Q: A phenylalanine sits in a loop of the target, a TrmH family RNA methyltransferase from Turicimonas muris. What are the sequences?

A: The target is MSQLHASSIKHYEFSQSVFNKVCPVEESAGILCLIRIPSEPEIPQDSDWVFLDDVQDPGNVGTIARSSLASDVSNLAVSKNSAYPWSPKVLRAGMGAHFRMRIFTSLFLEDIKEQTKNVCLVADARGGQSLFNSLWGENGQRTIWVFGNEGQGVSEDTLKLSDKRLIIPLNPAVESLNVAMAATVCLFEQKRRREA

The starting binder, a nanobody, is QVQLQESGGGLVQAGGSLRLSCAASGSTFGIEIMGWYRQAPGKQRELVAHSSNIGSTKYADSVKGRFTISRDNAKNTVYLQMNSLKPEDTAVYYCNAHKYFFSGDTADYWGQGTQVTVSS

Predicted complex (target, then binder):
């Protein structure tokens, strides 16, 4: 404790019972740290992106982050109405993927399109060309995959920016997939095509 | 617990310019996006422009090329430079701040509005 008292680092001392109430784990070393969320990185060139348009469920955001990283897409941007990627629920659902990704909460899709010149691919269950049977991402062209709100889909403003709308063909008895499942299918179809 | 203080509205002739300012105070940690909306009588409130804390911007089509949003992060202040004003720009302009919370929740805060009137 003397080293902490000599530093400018703010700290608090709690009784064991108070510490157990505020601690996020049942058994701990008796120390909790508050750390800064990483600064937003510079916009990378020559890489693929996922943009989430109003994806509100933290589980879906975290799962999409994990699927993005697993499919070699390490840039994730979210709209202002999406679940906050650095929240505990999203971090838990992402299973640590966030710390190996570039996460953007302050970029608009317009900026990503303008700066990267990537092809903007919107996955929307309401219409589009078949994911499996249409031409997109040819010759290693870099992509921005856009996924939308769980109930409403992608916003009108976001659709205006699309270069191509894609749909996952489904058994007609099923109206749509969960957005995280749809994202995973799209991202791994891209990975499959690039490895073929 | 975020207060937004707007200034710079008023009456101007068509073709003129105005500069709006909005300063955020109070619990400002977590405010990443600030911007301007407007509402004309009998119409719905519409986005005019957003600015993020890293300088990303978005404009409504109706103002693109005429309006410029800018931001001073140290002062938590956003500005809207409105050039080539038209009578159609007449509205109450509202400042908006979008805040992220550690819980994963978000909130929007609104200013009281400032009147902009463009006469022909």
């Amino acid at each position: 404790m003397s080293q902490l008292h000599a530093s400018s680092i703010k700290h608090y001392e709690f009784s064991q019972s108070v510490f157990n109430k505020v601690c996020p784990v049942e058994e701990s070393a008796g120390i909790l740290c508050l750390i800064r969320i990483p600064s937003e990185p510079e916009i990378p060139q020559d890489s693929d992106w996922v943009f989430l348009d109003d994806v509100q469920d933290p589980g879906n955001v975290g799962t999409i982050a994990r699927s993005s990283l697993a499919s070699d897409v390490s840039n994730l941007a979210v709209s202002k109405n999406s679940a906050y990627p650095w929240s505990p629920k999203v971090l838990r659902a992402g299973m640590g993927a966030h710390f190996r990704m570039r996460i953007f909460t302050s970029l608009f899709l317009e900026d990503i399109k303008e700066q990267t010149k990537n092809v903007c691919l919107v996955a929307d269950a309401r219409g589009g060309q078949s994911l499996f049977n249409s031409l997109w991402g040819e010759n290693g062209q870099r992509t921005i995959w856009v996924f939308g709100n769980e109930g409403q889909g992608v916003s009108e403003d976001t659709l205006k920016l699309s270069d191509k709308r894609l749909i996952i063909p489904l058994n007609p008895a099923v109206e749509s997939l969960n957005v995280a499942m749809a994202a995973t299918v799209c991202l791994f179809e891209q990975k499959r095509r690039r490895e073929a | 617990q975020v207060q937004l203080q707007e200034s710079g509205g008023g009456l101007v002739q068509a073709g003129g310019s105005l500069r709006l300012s909005c300063a955020a105070s109070g619990s400002t940690f977590g405010i990443e996006i600030m911007g301007w909306y407007r509402q004309a009588p009998g119409k719905q409130r519409e986005l005019v422009a957003h600015s993020s804390n890293i300088g990303s911007t978005k404009y409504a089509d109706s103002v693109k090329g005429r309006f410029t949003i800018s931001r001073d992060n140290a002062k938590n202040t956003v500005y809207l430079q409105m050039n080539s004003l038209k009578p159609e720009d007449t509205a109450v302009y509202y400042c908006n701040a979008h805040k992220y919370f550690f819980s994963g929740d978000t909130a929007d805060y609104w200013g009281q509005g400032t009147q902009v009137t463009v006469s022909s």

Numbering runs sequentially along each chain, without an antibody scheme. All structures and binding effects here come from prediction, not laboratory measurement. Each candidate is compared with the incumbent, the best design so far. The starting incumbent has no reliable pose, so its contacts are unknown.

Q: What is the predicted consequence of I54D+S56A, in the binder's CDR2 loop?

A: Probably weaker engagement. The candidate also lacks a reliable pose, so contacts cannot explain the loss.

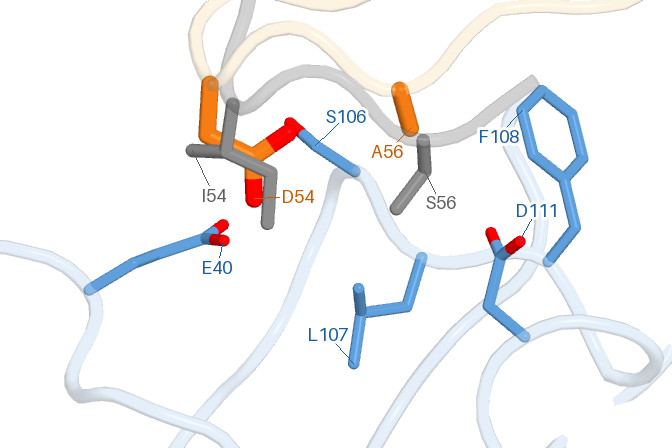
I54D+S56A near target S106, L107 and F108, with old side chains gray, new ones orange and target residues blue, as in all close-ups. Here and below, any dashes link polar atoms that lie close in one sampled model; the text counts only contacts that most of the models share.

Q: Is S56D+F102S, spanning CDR2 and CDR3, an upgrade?

A: No, a predicted downgrade. It adds a charge and removes an aromatic ring, but the pose stays uncertain and neither replacement can be singled out.

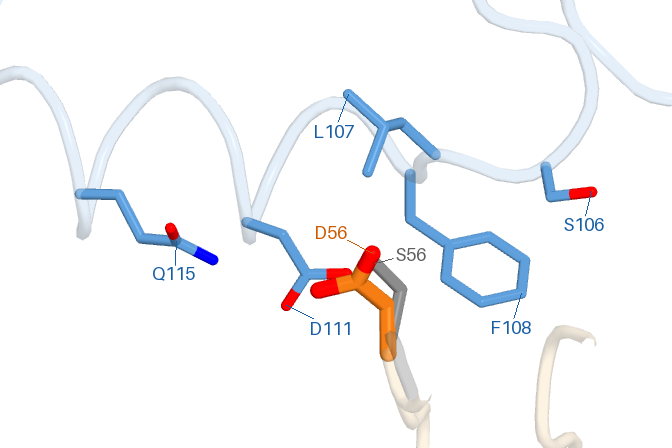
S56D near target L107, F108 and D111.

Q: Would S56N+G104Y, in the same loops, be a step backward?

A: Yes, predicted binding worsens. Both residues grow, and no dependable interface emerges to show why that hurts.

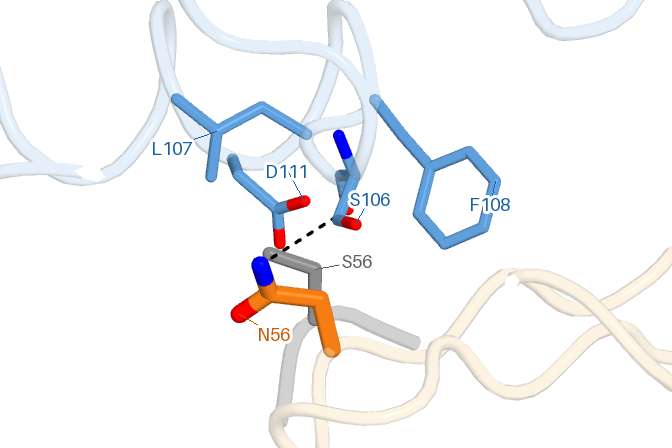
S56N near target L107, F108 and D111.

Q: Does S56E alone make a better binder than the incumbent?

A: No, a poorer one in the model. A longer, acidic side chain seems unwelcome here, though the placement remains unsettled.

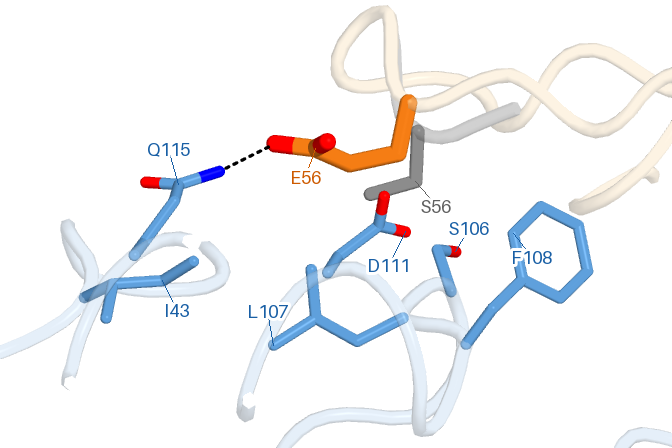
S56E near target F108, D111 and Q115.

Q: Assess whether T57R, next door in CDR2, damages binding.

A: It doesn't; predicted binding is stable. The arginine brings no reliable pose, and the starting design stays.

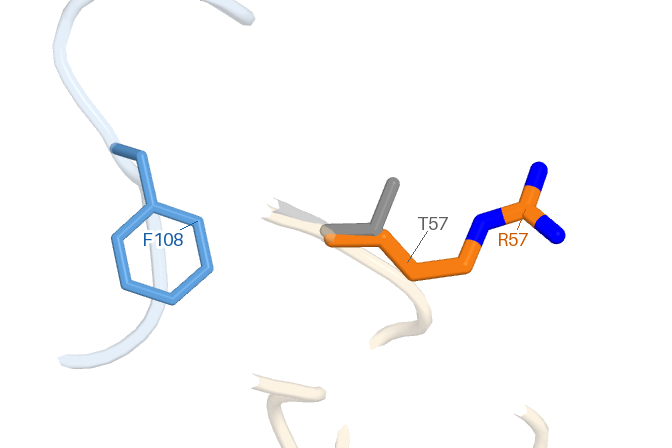
T57R near target F108.

Q: What should S52V, also in CDR2, do to engagement?

A: Probably weaken it. Valine lacks serine's hydroxyl, but without a trustworthy pose the cause is unclear.

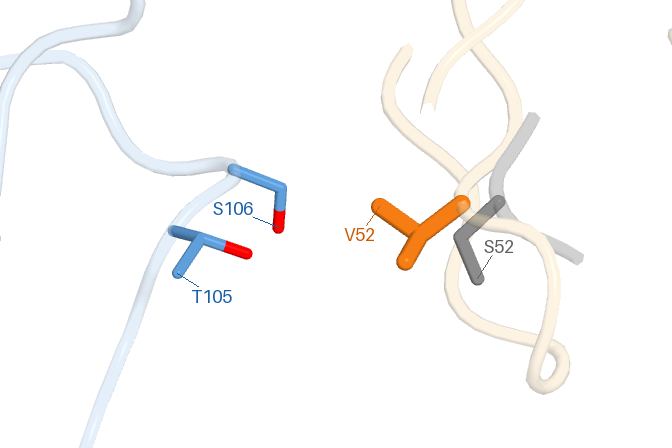
S52V near target T105 and S106, with the old binder overlaid on the new pose.

Q: Is H50L, at the start of CDR2, an upgrade?

A: Yes, a large predicted upgrade. A credible pose appears, with L50 packed against target F108. Nonpolar leucine probably suits that aromatic ring better than polar histidine does. This candidate becomes the incumbent.

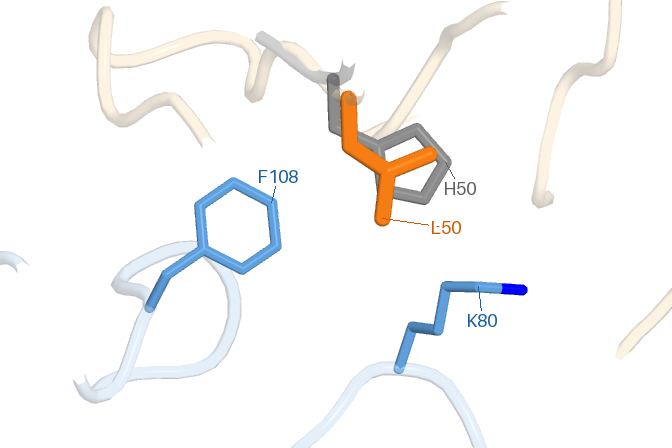
H50L near target K80 and F108.

Q: In CDR3, G104 only grazes target Y84 and S87. Would G104S be a step backward?

A: Yes, predicted binding worsens. S104 rests against S87, while binder S56 loses its packing on target L107 and its hydrogen bond to the F108 backbone. Glycine's flexibility may help the binder seat itself.

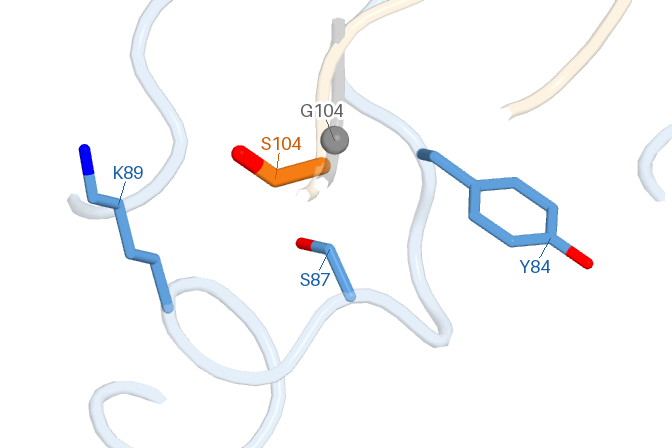
G104S near target Y84, S87 and K89.

Q: Binder S52 packs against target S106 and hydrogen-bonds to its backbone. Does S52D, paired with that CDR3 replacement as S52D+G104S, make a better binder?

A: No, a far poorer one by prediction, and the pose becomes unreliable. Aspartate may fail to supply serine's hydrogen bond, but G104S already hurts alone, so S52D cannot take all the blame.

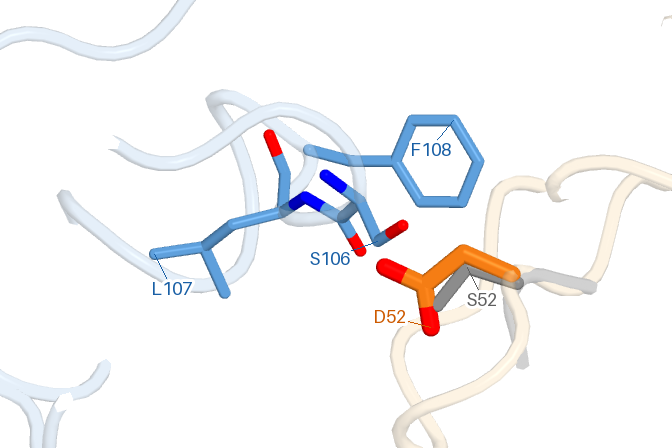
S52D near target S106, L107 and F108, with the variant overlaid on the earlier pose.

Q: Binder S56 lies against target L107 and F108, hydrogen-bonding to the F108 backbone and to D111. Assess whether S56E damages this incumbent's binding.

A: It does; predicted binding suffers badly, and no reliable pose survives. Glutamate probably crowds a snug spot and brings negative charge close to D111.

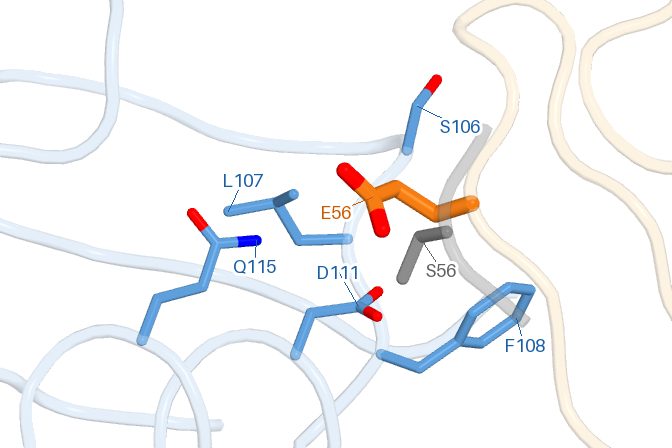
S56E near target L107, F108 and D111.

Q: In CDR3, H98 packs against target K80 and hydrogen-bonds to its backbone. What is the predicted consequence of H98Y?

A: Probably no change in engagement. Y98 still packs on K80 but bonds to the target's N81 backbone instead. Binder Y37 and N96 gain hydrogen bonds to K80, while binder I33 loses its packing there. The changes seem to cancel, and the incumbent stays.

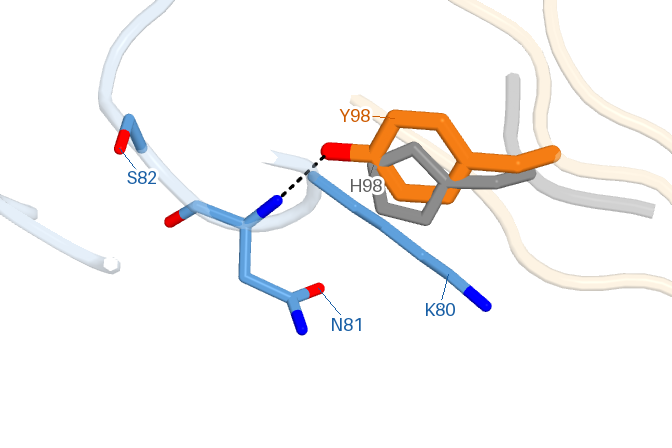
H98Y near target K80, N81 and S82.

Q: Is S56I, replacing the serine that touches target L107, F108 and D111, an upgrade?

A: No, a large predicted downgrade, with no dependable pose. Despite the hydrophobic neighbors, branched isoleucine may be too bulky, and its side chain cannot hydrogen-bond.

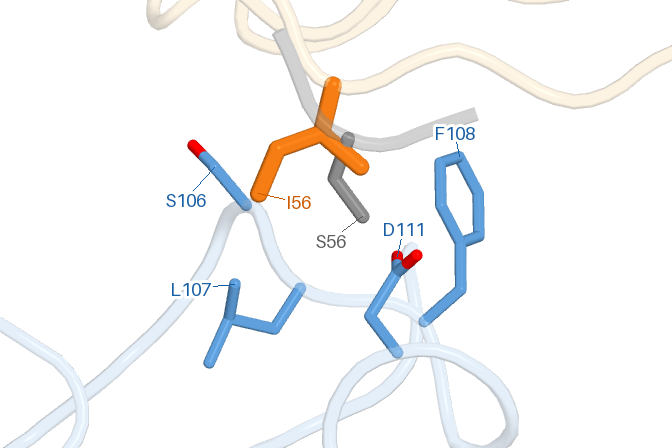
S56I near target L107, F108 and D111.

Q: In CDR2, S51 just brushes target F108. Would S51K+S56D, which also replaces the serine bonded to D111, be a step backward?

A: Yes, predicted binding worsens sharply and the pose becomes uncertain. Repulsion between D56 and target D111 is plausible, though the lysine could contribute too.

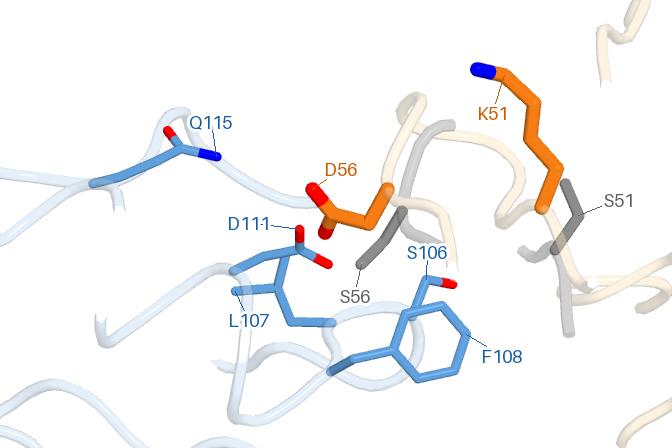
S51K+S56D near target L107, F108 and D111.

Q: In CDR1, I33 packs against target K80 and F108. Does I33N+S56G, again replacing that hydrogen-bonding serine, make a better binder?

A: No, a much poorer one in the model, without a credible pose. The pair removes a nonpolar side chain and a hydroxyl from around F108, and either loss could matter.

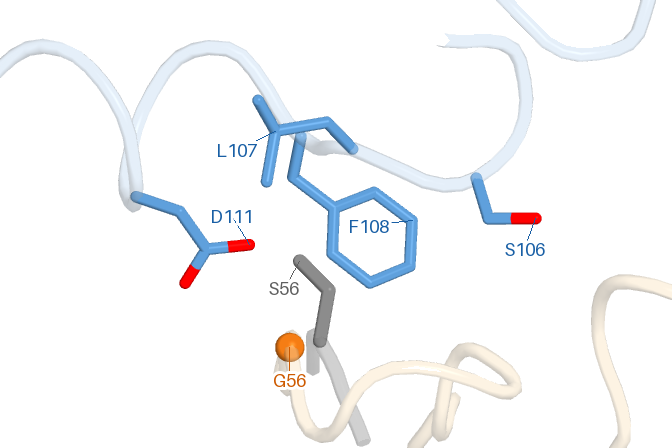
S56G near target L107, F108 and D111.

Q: Binder T57 lightly touches target F108 and D111. Assess whether I33Y+T57V, which also enlarges the residue against K80 and F108, damages binding.

A: It doesn't; predicted binding is stable. Y33 keeps both packing contacts and adds a hydrogen bond to the target's T105 backbone, while V57 only grazes F108. Binder S56 loses its L107 packing and F108 backbone bond, perhaps offsetting the gain. The incumbent stays.

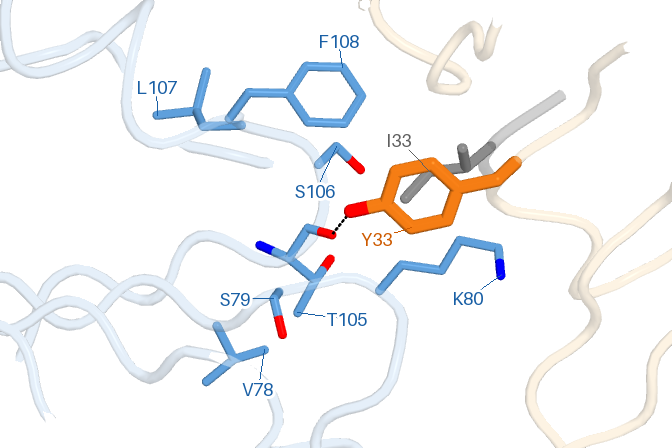
I33Y near target K80, T105 and F108.

Q: What is the predicted consequence of H98F, replacing the histidine that packs on and bonds to target K80?

A: Probably stronger engagement. F98 gives up the hydrogen bond but keeps the packing, and binder Y100 gains a bond to the target's S82 backbone. A wholly nonpolar ring may suit lysine's hydrocarbon stem better than histidine or tyrosine, whose polar groups need partners. The incumbent now carries H50L+H98F.

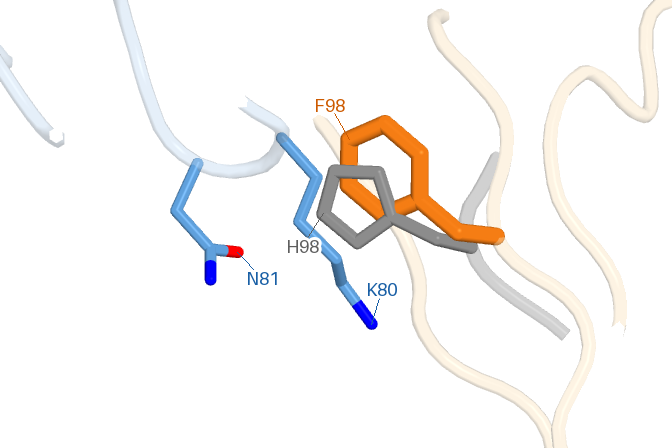
H98F near target K80 and N81.

Q: In this incumbent, T57 makes a backbone hydrogen bond with target D111, and K99 in CDR3 has no persistent contact. Is T57R+K99R an upgrade?

A: Yes, a predicted upgrade, and both are kept. R57 retains the backbone bond, R99 still has no lasting contact, and binder Y100 gains a bond to the target's S79 backbone. The effect may be indirect; the contacts do not reveal which arginine helps.

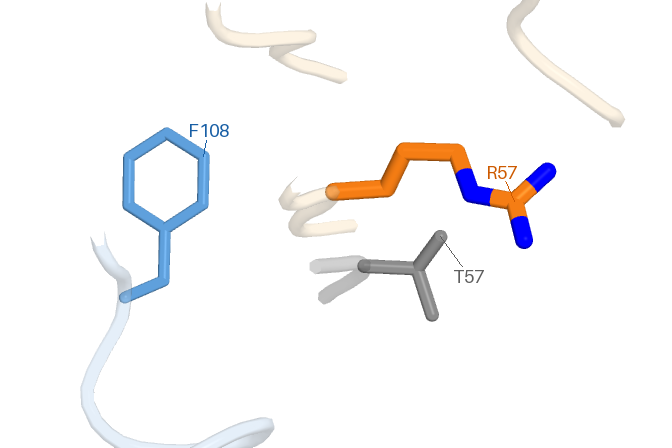
T57R near target F108.

Q: Which design is best overall?

A: The one carrying H50L+T57R+H98F+K99R, predicted to bind far better than the start, with a confidently modelled interface. Its sequence is QVQLQESGGGLVQAGGSLRLSCAASGSTFGIEIMGWYRQAPGKQRELVALSSNIGSRKYADSVKGRFTISRDNAKNTVYLQMNSLKPEDTAVYYCNAFRYFFSGDTADYWGQGTQVTVSS

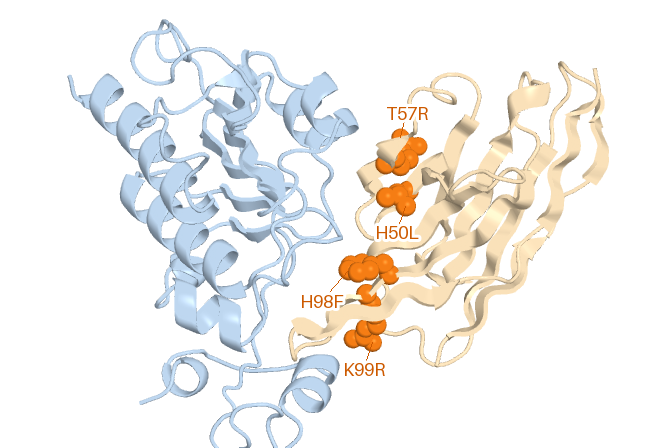
The final complex, with the target pale blue, the binder pale orange and side chains that differ from the start as orange spheres.

Q: What does this target want from a binder?

A: The predictions favor nonpolar packing around target F108 and K80, edged with hydrogen bonds. Binder L50 meets F108, F98 meets K80, and I33 touches both. K80 also takes hydrogen bonds from binder Y37 and N96 and forms a salt bridge with binder D108.

Along target S106 to D111, the model prefers small hydrogen-bonding serines at binder positions 52 and 56. In CDR3, Y100 bonds to the target's S79 and S82 backbones and packs on Y84 and T105, while F102 covers target I37 and P88. Binder D61 adds a salt bridge to target K160.

Position 57 appears tolerant, and the arginines at 57 and 99 are favored as a pair. The predictions argue against histidine at 50, against replacing S52 or G104, and especially against acidic or bulky side chains at 56.